The binder covered a patch of strands and loops, bordered by one helix, on a LysR family transcriptional regulator from Listeria booriae. This surface mixed hydrophobic side chains with charged groups and exposed backbone, and the 63-residue minibinder lay across it as two helices joined by a loop. All structures and binding outcomes described here were computational predictions, and none was measured.

Target sequence: MNFTYLTSFYFVVTKSSFSKAATFLGYSQGNISQHIRKLEDFYGTPLLFKRKQKVILTEAGKSVFEFSRKMLEQHDELQNNIKRNQQETIAIGTIDSISSSILMGYIRELKREMPAAKVKVIVEDEPALLEQLENGELDVIIIFDELLAPQPHFLHYYAEETFELVKRRSSSKNKNVLEMILTDAKCSYRKALLKQYRVEMNISVVMEVESTDTIKKMIASGTESTFLPKYLLSSWSSEEFERTPLALDQSFYVQCLFSPEKNHRVLAKFTDILLHDSYFQYQSEMRK

Starting binder sequence: GMTREEEIREIIYLIERFTRYLKIHLEALASGDLSEENEAILIFTINHIIRQIEENIEELERV

The two are predicted to dock like this:
């Protein structure tokens, strides 16, 4: 009894055909038949039989099939871990604002510590990032939103972020209206700002702009204000811009999600760099 | 169903969060580096944060 015989048995069952299993595995049909016979001899009982061109399991065959299925799943997981340990590649998914602000600092640190590391960055919206993480196309994602519900199968770290009102320094207005240039109307923290402050601060949204770089240019040349998470503002000069804290009652988080792959050295180093400052809190994996 | 202990922890988290925010806003006010209009916004926000802390303390007393 060996791995090869159990593998042959598994595919004869799942393909319901000796010839299809043989073709898939690169064996002759005679080899597959011999493998099945060897298993039946070892266990001392028939495991399957053919009836009307179909493969039918005996009760013993059902037990051996279950074992063979688990064996192959565990072996596939092991092979993936071995391949990741031999790879010097990390696939990072994120949103535009994070990719254009804080991500590059972490990547530069990773490259300093692991010069051979190859970094792939994918910029997508949050639903696409979650799907690509689930499918294994991404090793880690970094997003900004209200706290996600617990995600089964992923480690989930998060840090609450603060917000600032930003305008050009020395731009003074004697107006009762707070004129603002804001991001897209679908942005959740824009919605939270307006829900909480629109009436009491007399906010007038005079322009919607999707690009934070364009917002920066417009604020730098005008008298309007904008509202952004603090992580976007590290490169905004205090000589050029006045930055004022403005708290939201709703909480928003920079969030990092990744698979618990203990043998992925580049991922482990990247996440260690990202999480080093104890900036992030660990969310429980318990399902709700 | 939230337990009493879970409810207390949530309220304490909110008090701690708003206390942290209060500190940030007070430090910005103390810097003296803001326009008069943004100082007014900051003072308004500080008062809101204090109300949030007070409301959560009242909720804690009821649990």
């Amino acid at each position: 009894m060996n791995f090869t015989y159990l593998t042959s048995f598994y595919f004869v069952v799942t393909k319901s055909s000796f010839s299809k299993a043989a073709t898939f595995l690169g064996y002759s049909q005679g080899n597959i038949s011999q493998h099945i016979r060897k298993l039946e001899d070892f266990y001392g009982t028939p495991l399957l039989f053919k009836r009307k061109q179909k493969v039918i399991l005996t009760e013993a065959g059902k037990s051996v099939f279950e074992f063979s299925r688990k064996m192959l799943e565990q072996h596939d997981e092991l092979q993936n871990n071995i391949k990741r340990n031999q790879q010097e590649t990390i696939a990072i998914g994120t949103i535009d604002s994070i990719s254009s602000s804080i991500l590059m600092g972490y990547i530069r640190e990773l490259k300093r510590e692991m010069p051979a590391a190859k970094v792939k960055v994918i910029v997508e919206d949050e639903p696409a990032l979650l799907e690509q993480l689930e499918n294994g196309e991404l090793d880690v994602i970094i997003i900004f939103d209200e706290l996600l519900a617990p995600q089964p199968h992923f480690l989930h770290y998060y840090a609450e972020e603060t917000f600032e009102l930003v305008k050009r320094r020395s731009s003074s207005k004697n107006k009762n209206v707070l004129e603002m240039i804001l991001t897209d109307a679908k942005c959740s923290y824009r919605k939270a700002l307006l829900k909480q402050y629109r009436v009491e601060m007399n906010i007038s949204v005079v322009m919607e702009v999707e690009s934070t770089d364009t917002i920066k240019k417009m604020i730098a040349s005008g008298t309007e204000s904008t509202f952004l998470p603090k992580y976007l503002l590290s490169s905004w000069s205090s000589e050029e811009f006045e930055r004022t804290p403005l708290a939201l009652d709703q909480s928003f988080y920079v969030q990092c999600l990744f698979s618990p792959e203990k043998n992925h050295r580049v991922l482990a180093k990247f996440t260690d760099i990202l999480l080093h400052d104890s900036y992030f809190q660990y969310q429980s994996e318990m399902r709700k | 169903g939230m337990t009493r202990e879970e409810e207390i922890r949530e309220i304490i988290y909110l008090i701690e969060r708003f206390t942290r925010y209060l500190k940030i806003h007070l430090e910005a006010l103390a810097s003296g580096d803001l326009s008069e209009e943004n100082e007014a916004i900051l003072i308004f926000t500080i008062n809101h944060i204090i109300r949030q802390i007070e409301e959560n303390i009242e909720e804690l007393e009821r649990v």

Binder helix 1 ran along the target's P245 to S251 stretch and reached target E160. The binder's loop met target K167, R169 and E242, while helix 2 extended toward target Y197, E200 and M201. Each candidate was compared with the parent, the best design up to that point. Below, residues numbered up to 63 belong to the binder, and higher numbers to the target.

Replacing L with F at position 34 and T with L at position 45 was predicted to impair binding severely. In the loop, F34 kept leucine's contact with target E242 and added T244; on helix 2, L45 stayed against L246 and added Y197. However, binder I41 lost L165 and I49 lost A247. The bulkier pair may have disturbed the seating of helix 2, and neither was kept.

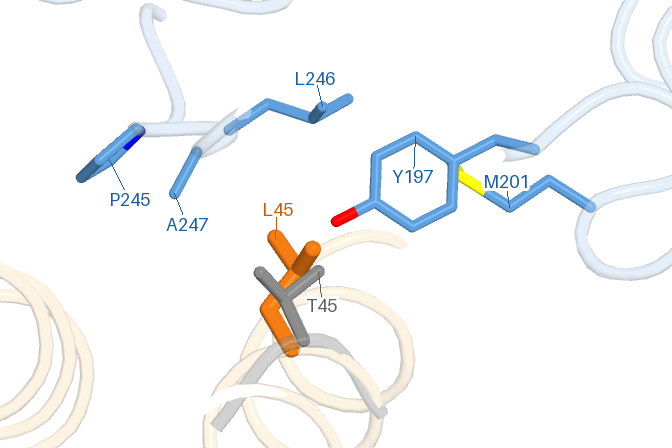
T to L at position 45 near target Y197 and L246, with the old side chain gray, the new one orange and target residues blue. These views use one predicted model apiece and draw its polar contacts as dashes; some don't hold up in repeat predictions, and the text doesn't count them.

R to Y at position 17, together with H to Y at position 48, gave a large predicted loss. On helix 1, R17 had formed a salt bridge with target E160 and hydrogen bonds to S251 and the backbone of L248, D249 and Q250. On helix 2, H48 had hydrogen-bonded to Q196 and D249. The candidate could not be placed reliably on the target, so the tyrosines' contacts were unknown.

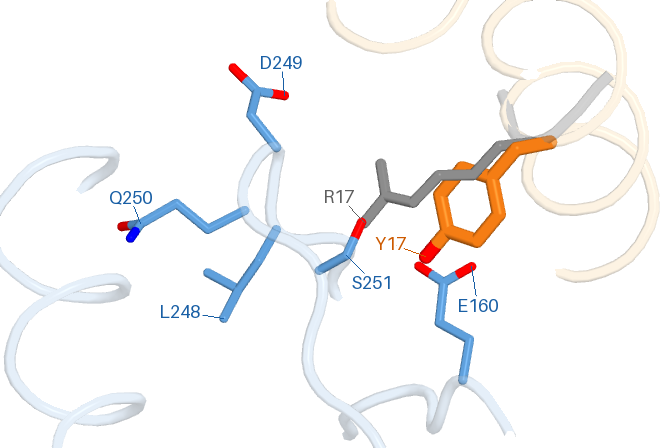
R to Y at position 17, overlaid on the parent's pose, with target E160 and L248 to S251.

A candidate with L to I at position 42 and Q to L at position 52 came out far behind in the prediction. Both sites were on helix 2, where L42 had rested against target T244 and Q52 had only grazed D249. No dependable binding arrangement emerged, leaving no new contacts to explain the result.

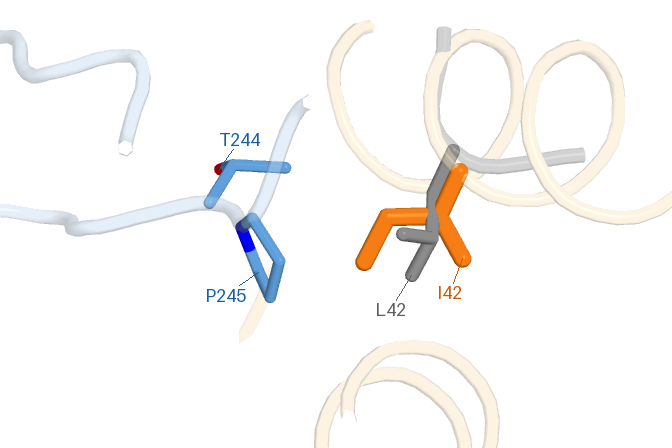
L to I at position 42, beside target T244 and P245.

T to I at position 45 left predicted binding essentially unchanged. Isoleucine, branched like threonine but without its hydroxyl, retained target L246 and also reached Y197. The hydroxyl therefore seemed dispensable, but the added hydrophobic contact brought no evident benefit, and T45 stayed.

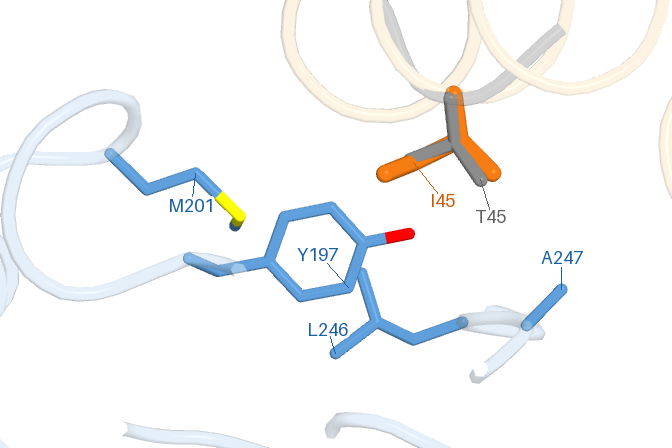
T to I at position 45, with target Y197, M201, L246 and A247.

Combining S to H at position 35 with E to D at position 37 was predicted to impair binding greatly. S35 in the loop had hydrogen-bonded to target K167 and E242, and E37, early in helix 2, had formed a salt bridge with K167. A bulky ring and a shorter acid might have upset this polar cluster, although the candidate's position on the target was too uncertain to tell.

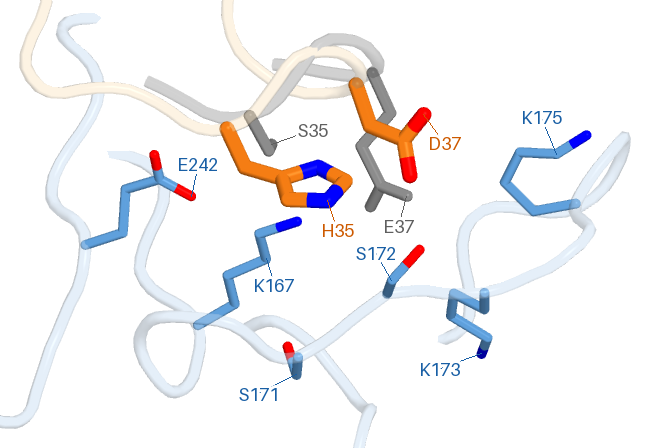
S to H at position 35 and E to D at position 37, near target K167 and E242.

R to E at position 9 and F to I at position 44 produced a predicted gain. Position 9, on helix 1, had no consistent target contact with either side chain. On helix 2, I44 met target Y197, E200 and M201, as phenylalanine had. Nearby, binder H48 traded its contacts with D249 for Y197 and a hydrogen bond to E200, and T45 gained A247. The smaller side chain may have let the helix settle differently, but the charge reversal could also have contributed. Both replacements passed into the new parent.

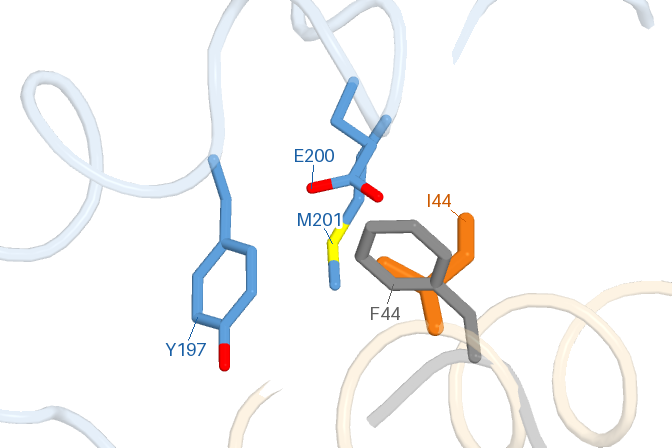
F to I at position 44, with target Y197, E200 and M201.

On its own, S to H at position 35 came out behind in the prediction. Histidine preserved the hydrogen bonds to target E242 but only leaned against K167, where serine had made a hydrogen bond. Binder N38 also lost its close fit against E242. A small hydroxyl apparently suited the space between these charged target residues better, and S35 was retained.

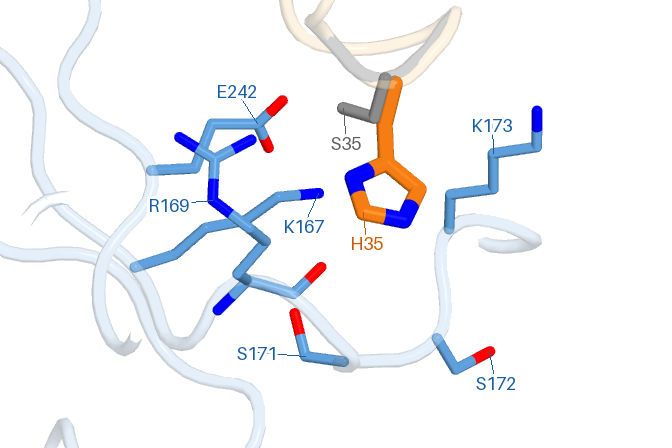
S to H at position 35, with target K167, R169 and E242.

A large predicted loss followed A to P at position 28 and L to M at position 34. P28 still touched target P245, but M34 scarcely reached E242, which leucine had contacted, and the backbone of binder D33 lost its hydrogen bond to R169. Proline lacks the amide hydrogen used in helical bonding, so it may have distorted helix 1 and the following loop, though its effect was not isolated.

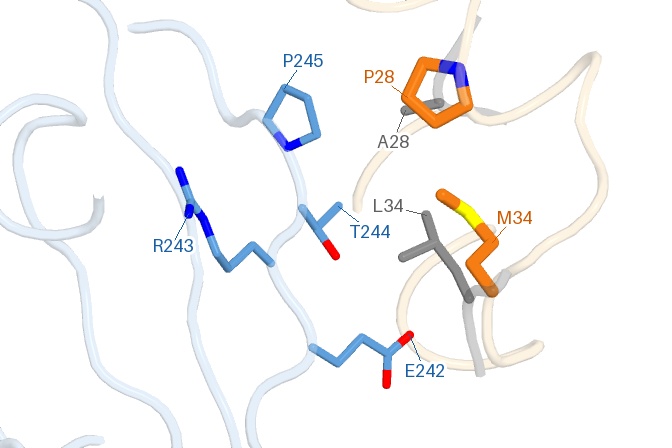
L to M at position 34 and A to P at position 28, along target E242 to P245.

N to Q at position 38 with H to Q at position 48, both on helix 2, was predicted to impair binding sharply. Q38 reproduced asparagine's contacts with target E242 and T244, while Q48 kept histidine's with Y197 and E200 and hydrogen-bonded to Q196. Around the loop, however, the hydrogen bonds from the D33 backbone to target R169 and from S35 to K167 disappeared, and binder E37 came near the like-charged E242. The longer amide at 38 may have displaced its neighbors.

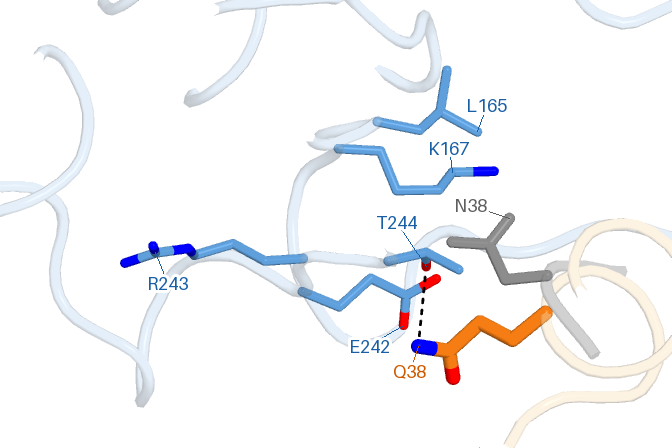
N to Q at position 38, with target K167, E242 and T244.

Y to K at position 13 was predicted to improve binding. This helix 1 tyrosine had merely brushed target E160 and Y253, and lysine made no lasting contact, while binder R17 gained a hydrogen bond to Y253. Removing the ring may have given R17 room, or the positive charge may have suited nearby E160; the contacts did not settle the matter. This candidate became the parent.

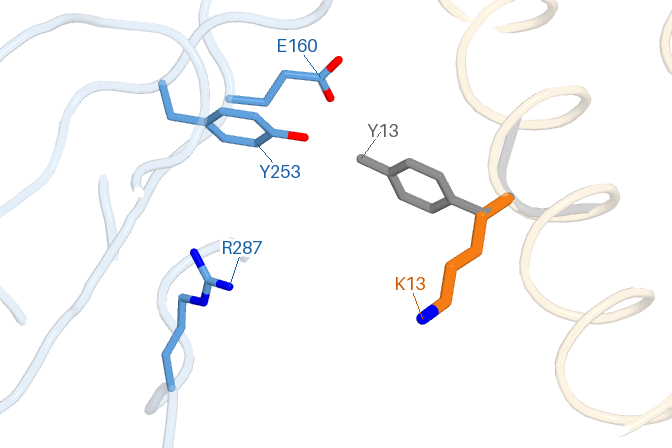
Y to K at position 13, with target E160, Y253 and R287.

With R to W at position 17, the candidate fell far behind in the prediction. Tryptophan still lay against target E160, but the salt bridge and the hydrogen bonds to S251 and Y253 were gone. The site appeared to need arginine's charge and spread of hydrogen-bond donors, which a large ring could not supply.

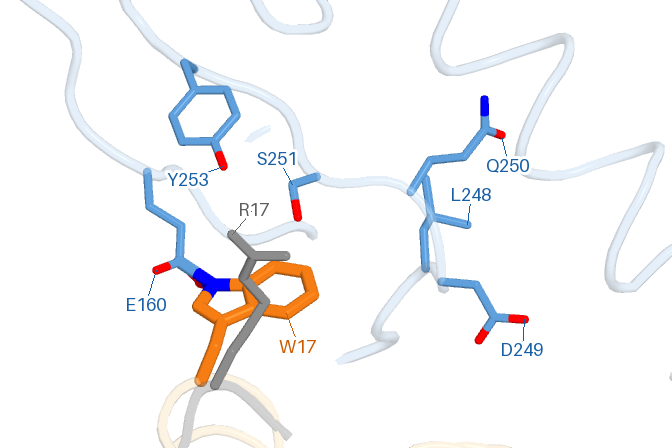
R to W at position 17, with target E160, S251 and Y253.

Y to F at position 21 and L to F at position 42 together brought a large predicted loss. On helix 1, F21 kept target A247 but lost tyrosine's hydrogen bond to E160 and its contact with T162. F42 added P245 to leucine's contact with T244, while binder N38 no longer nestled against T244. Crowding there was one possible cause, but the two replacements could not be separated.

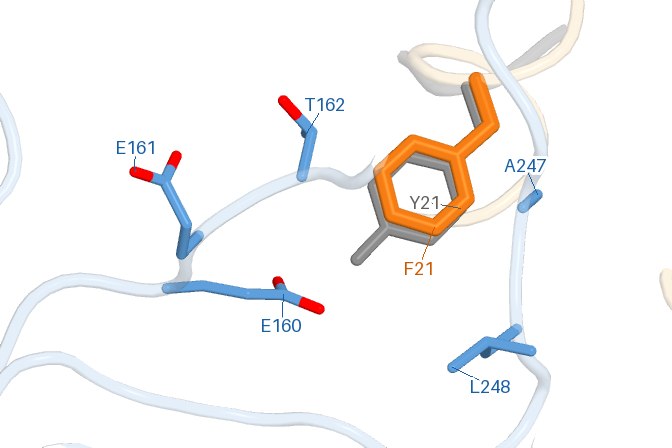
Y to F at position 21, with target E160, T162 and A247.

Y to L at position 21, paired with L to K at position 34, came out ahead in the prediction. L21 likewise kept only target A247, and binder R20 lost its salt bridge to E160. K34 exchanged leucine's contact with E242 for a hydrogen bond to the backbone of R243, plausibly a better use of a loop position among charged residues. Binder R17 swapped Y253 for the backbone of L248 to Q250, but it had also done so in the preceding candidate, so that shift alone did not explain the gain. Both replacements were carried forward, and tyrosine's bond to E160 appeared dispensable in this combination.

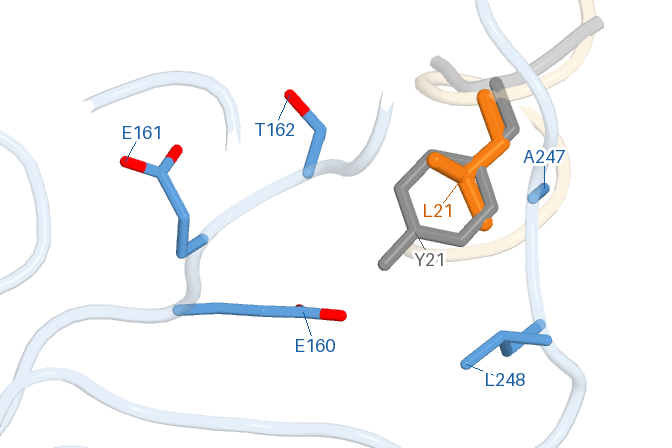
Y to L at position 21, with target E160, T162 and A247.

The prediction showed a large loss for E to R at position 37 with I to L at position 44. L44 matched isoleucine's contacts with target E200 and M201. R37 gave up the salt bridge to K167, instead reaching L178 and the backbone of K175 and M201, while binder D33, K34 and S35 all lost hydrogen bonds. A positive charge beside K167 may have unsettled the loop, although it was not tried alone.

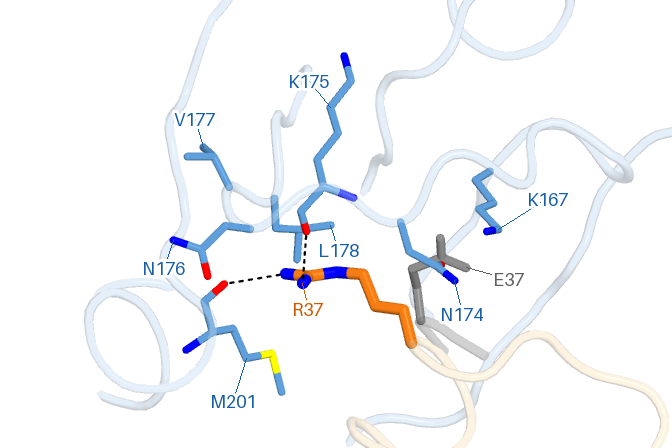
E to R at position 37, with target K167, K175, L178 and M201.

R to Y at position 17, this time alone, was predicted to impair binding. Tyrosine stayed against target E160 and S251 but made neither the salt bridge nor arginine's hydrogen bonds to S251 and the L248 to Q250 backbone. Binder R20 regained its salt bridge with E160, apparently without making up the difference. As with tryptophan, aromatic contact seemed a poor substitute for the polar network.

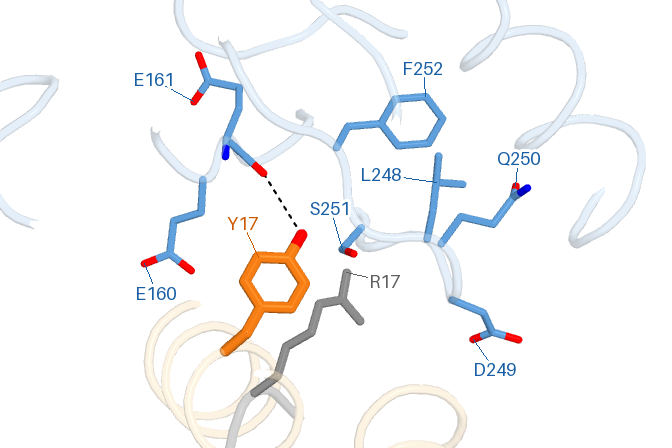
R to Y at position 17, with target E160 and L248 to S251.

F to R at position 18 and D to Y at position 33 put the candidate far behind in the prediction. On helix 1, F18 had lain against target D249, which R18 hardly reached despite its complementary charge. In the loop, Y33 touched R169 but lacked aspartate's salt bridge and backbone hydrogen bond to it. Binder R17 also lost its bonds to the target backbone, suggesting that two separate anchors had loosened.

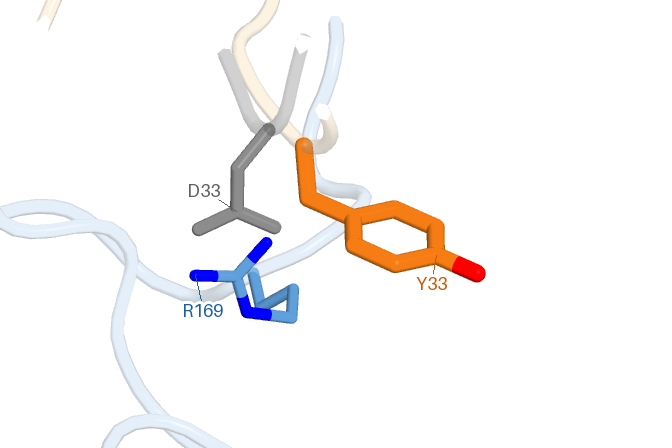
D to Y at position 33, beside target R169.

D to Y at position 33 with L to I at position 42 gave a predicted loss. Y33 kept the backbone hydrogen bond to target R169 here, but its neutral side chain again made no salt bridge. I42 touched T244 without reaching P245 as leucine had in the parent, and binder K34 lost its bond to R243. Either replacement could have been responsible, and neither was kept.

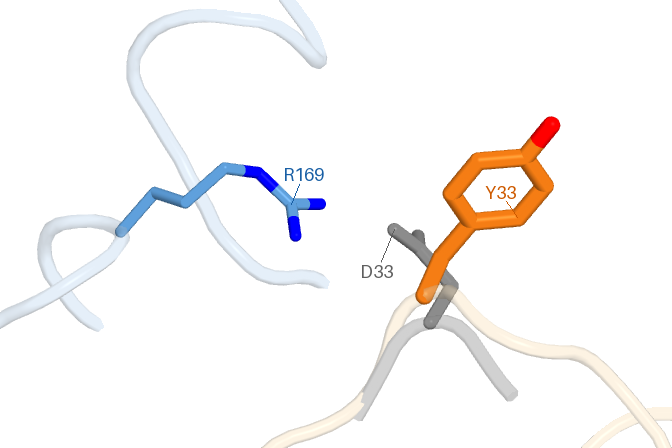
D to Y at position 33, with target R169.

The best design combined R to E at position 9, Y to K at 13, Y to L at 21, L to K at 34 and F to I at 44. It came out far ahead of the starting binder in the prediction, with a confidently modelled interface.

Final binder sequence: GMTREEEIEEIIKLIERFTRLLKIHLEALASGDKSEENEAILIITINHIIRQIEENIEELERV

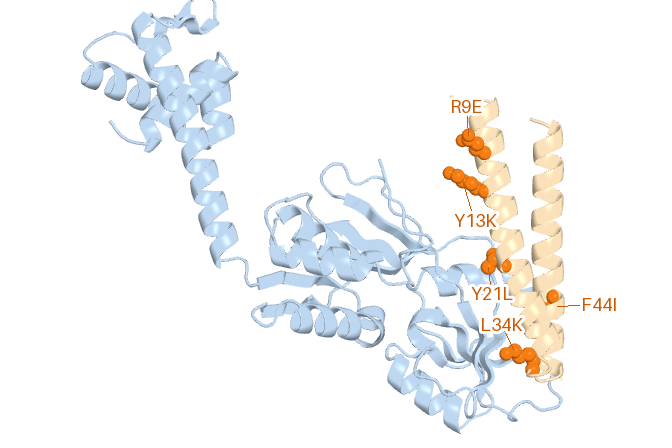
The final complex, with the target pale blue, the binder pale orange and side chains that differ from the start as orange spheres.

Overall, the predictions favored a hydrophobic center held between polar anchors. Single replacements supported arginine at binder position 17, engaging target E160 and L248 to S251, and a small hydrogen-bonding serine at 35, between target K167 and E242. They also favored lysine over tyrosine at peripheral position 13, while 45 accepted threonine or isoleucine. Paired replacements pointed less firmly to acids at 33 and 37 facing target R169 and K167, lysine at 34 reaching the R243 backbone, and asparagine at 38 beside T244.

In the center, the favored design used aliphatic side chains: binder L21, I24, A28, L42 and I49 along target T244 to A247, and I41 and I44 against M201. Binder H25 hydrogen-bonded to the A247 backbone, and F18 covered D249. The predictions argued against aromatic rings at 17 and histidine at 35 and, more tentatively, against proline at 28, altering L42 or removing the acids in and beside the loop. New contacts generally did not compensate when those polar anchors were lost.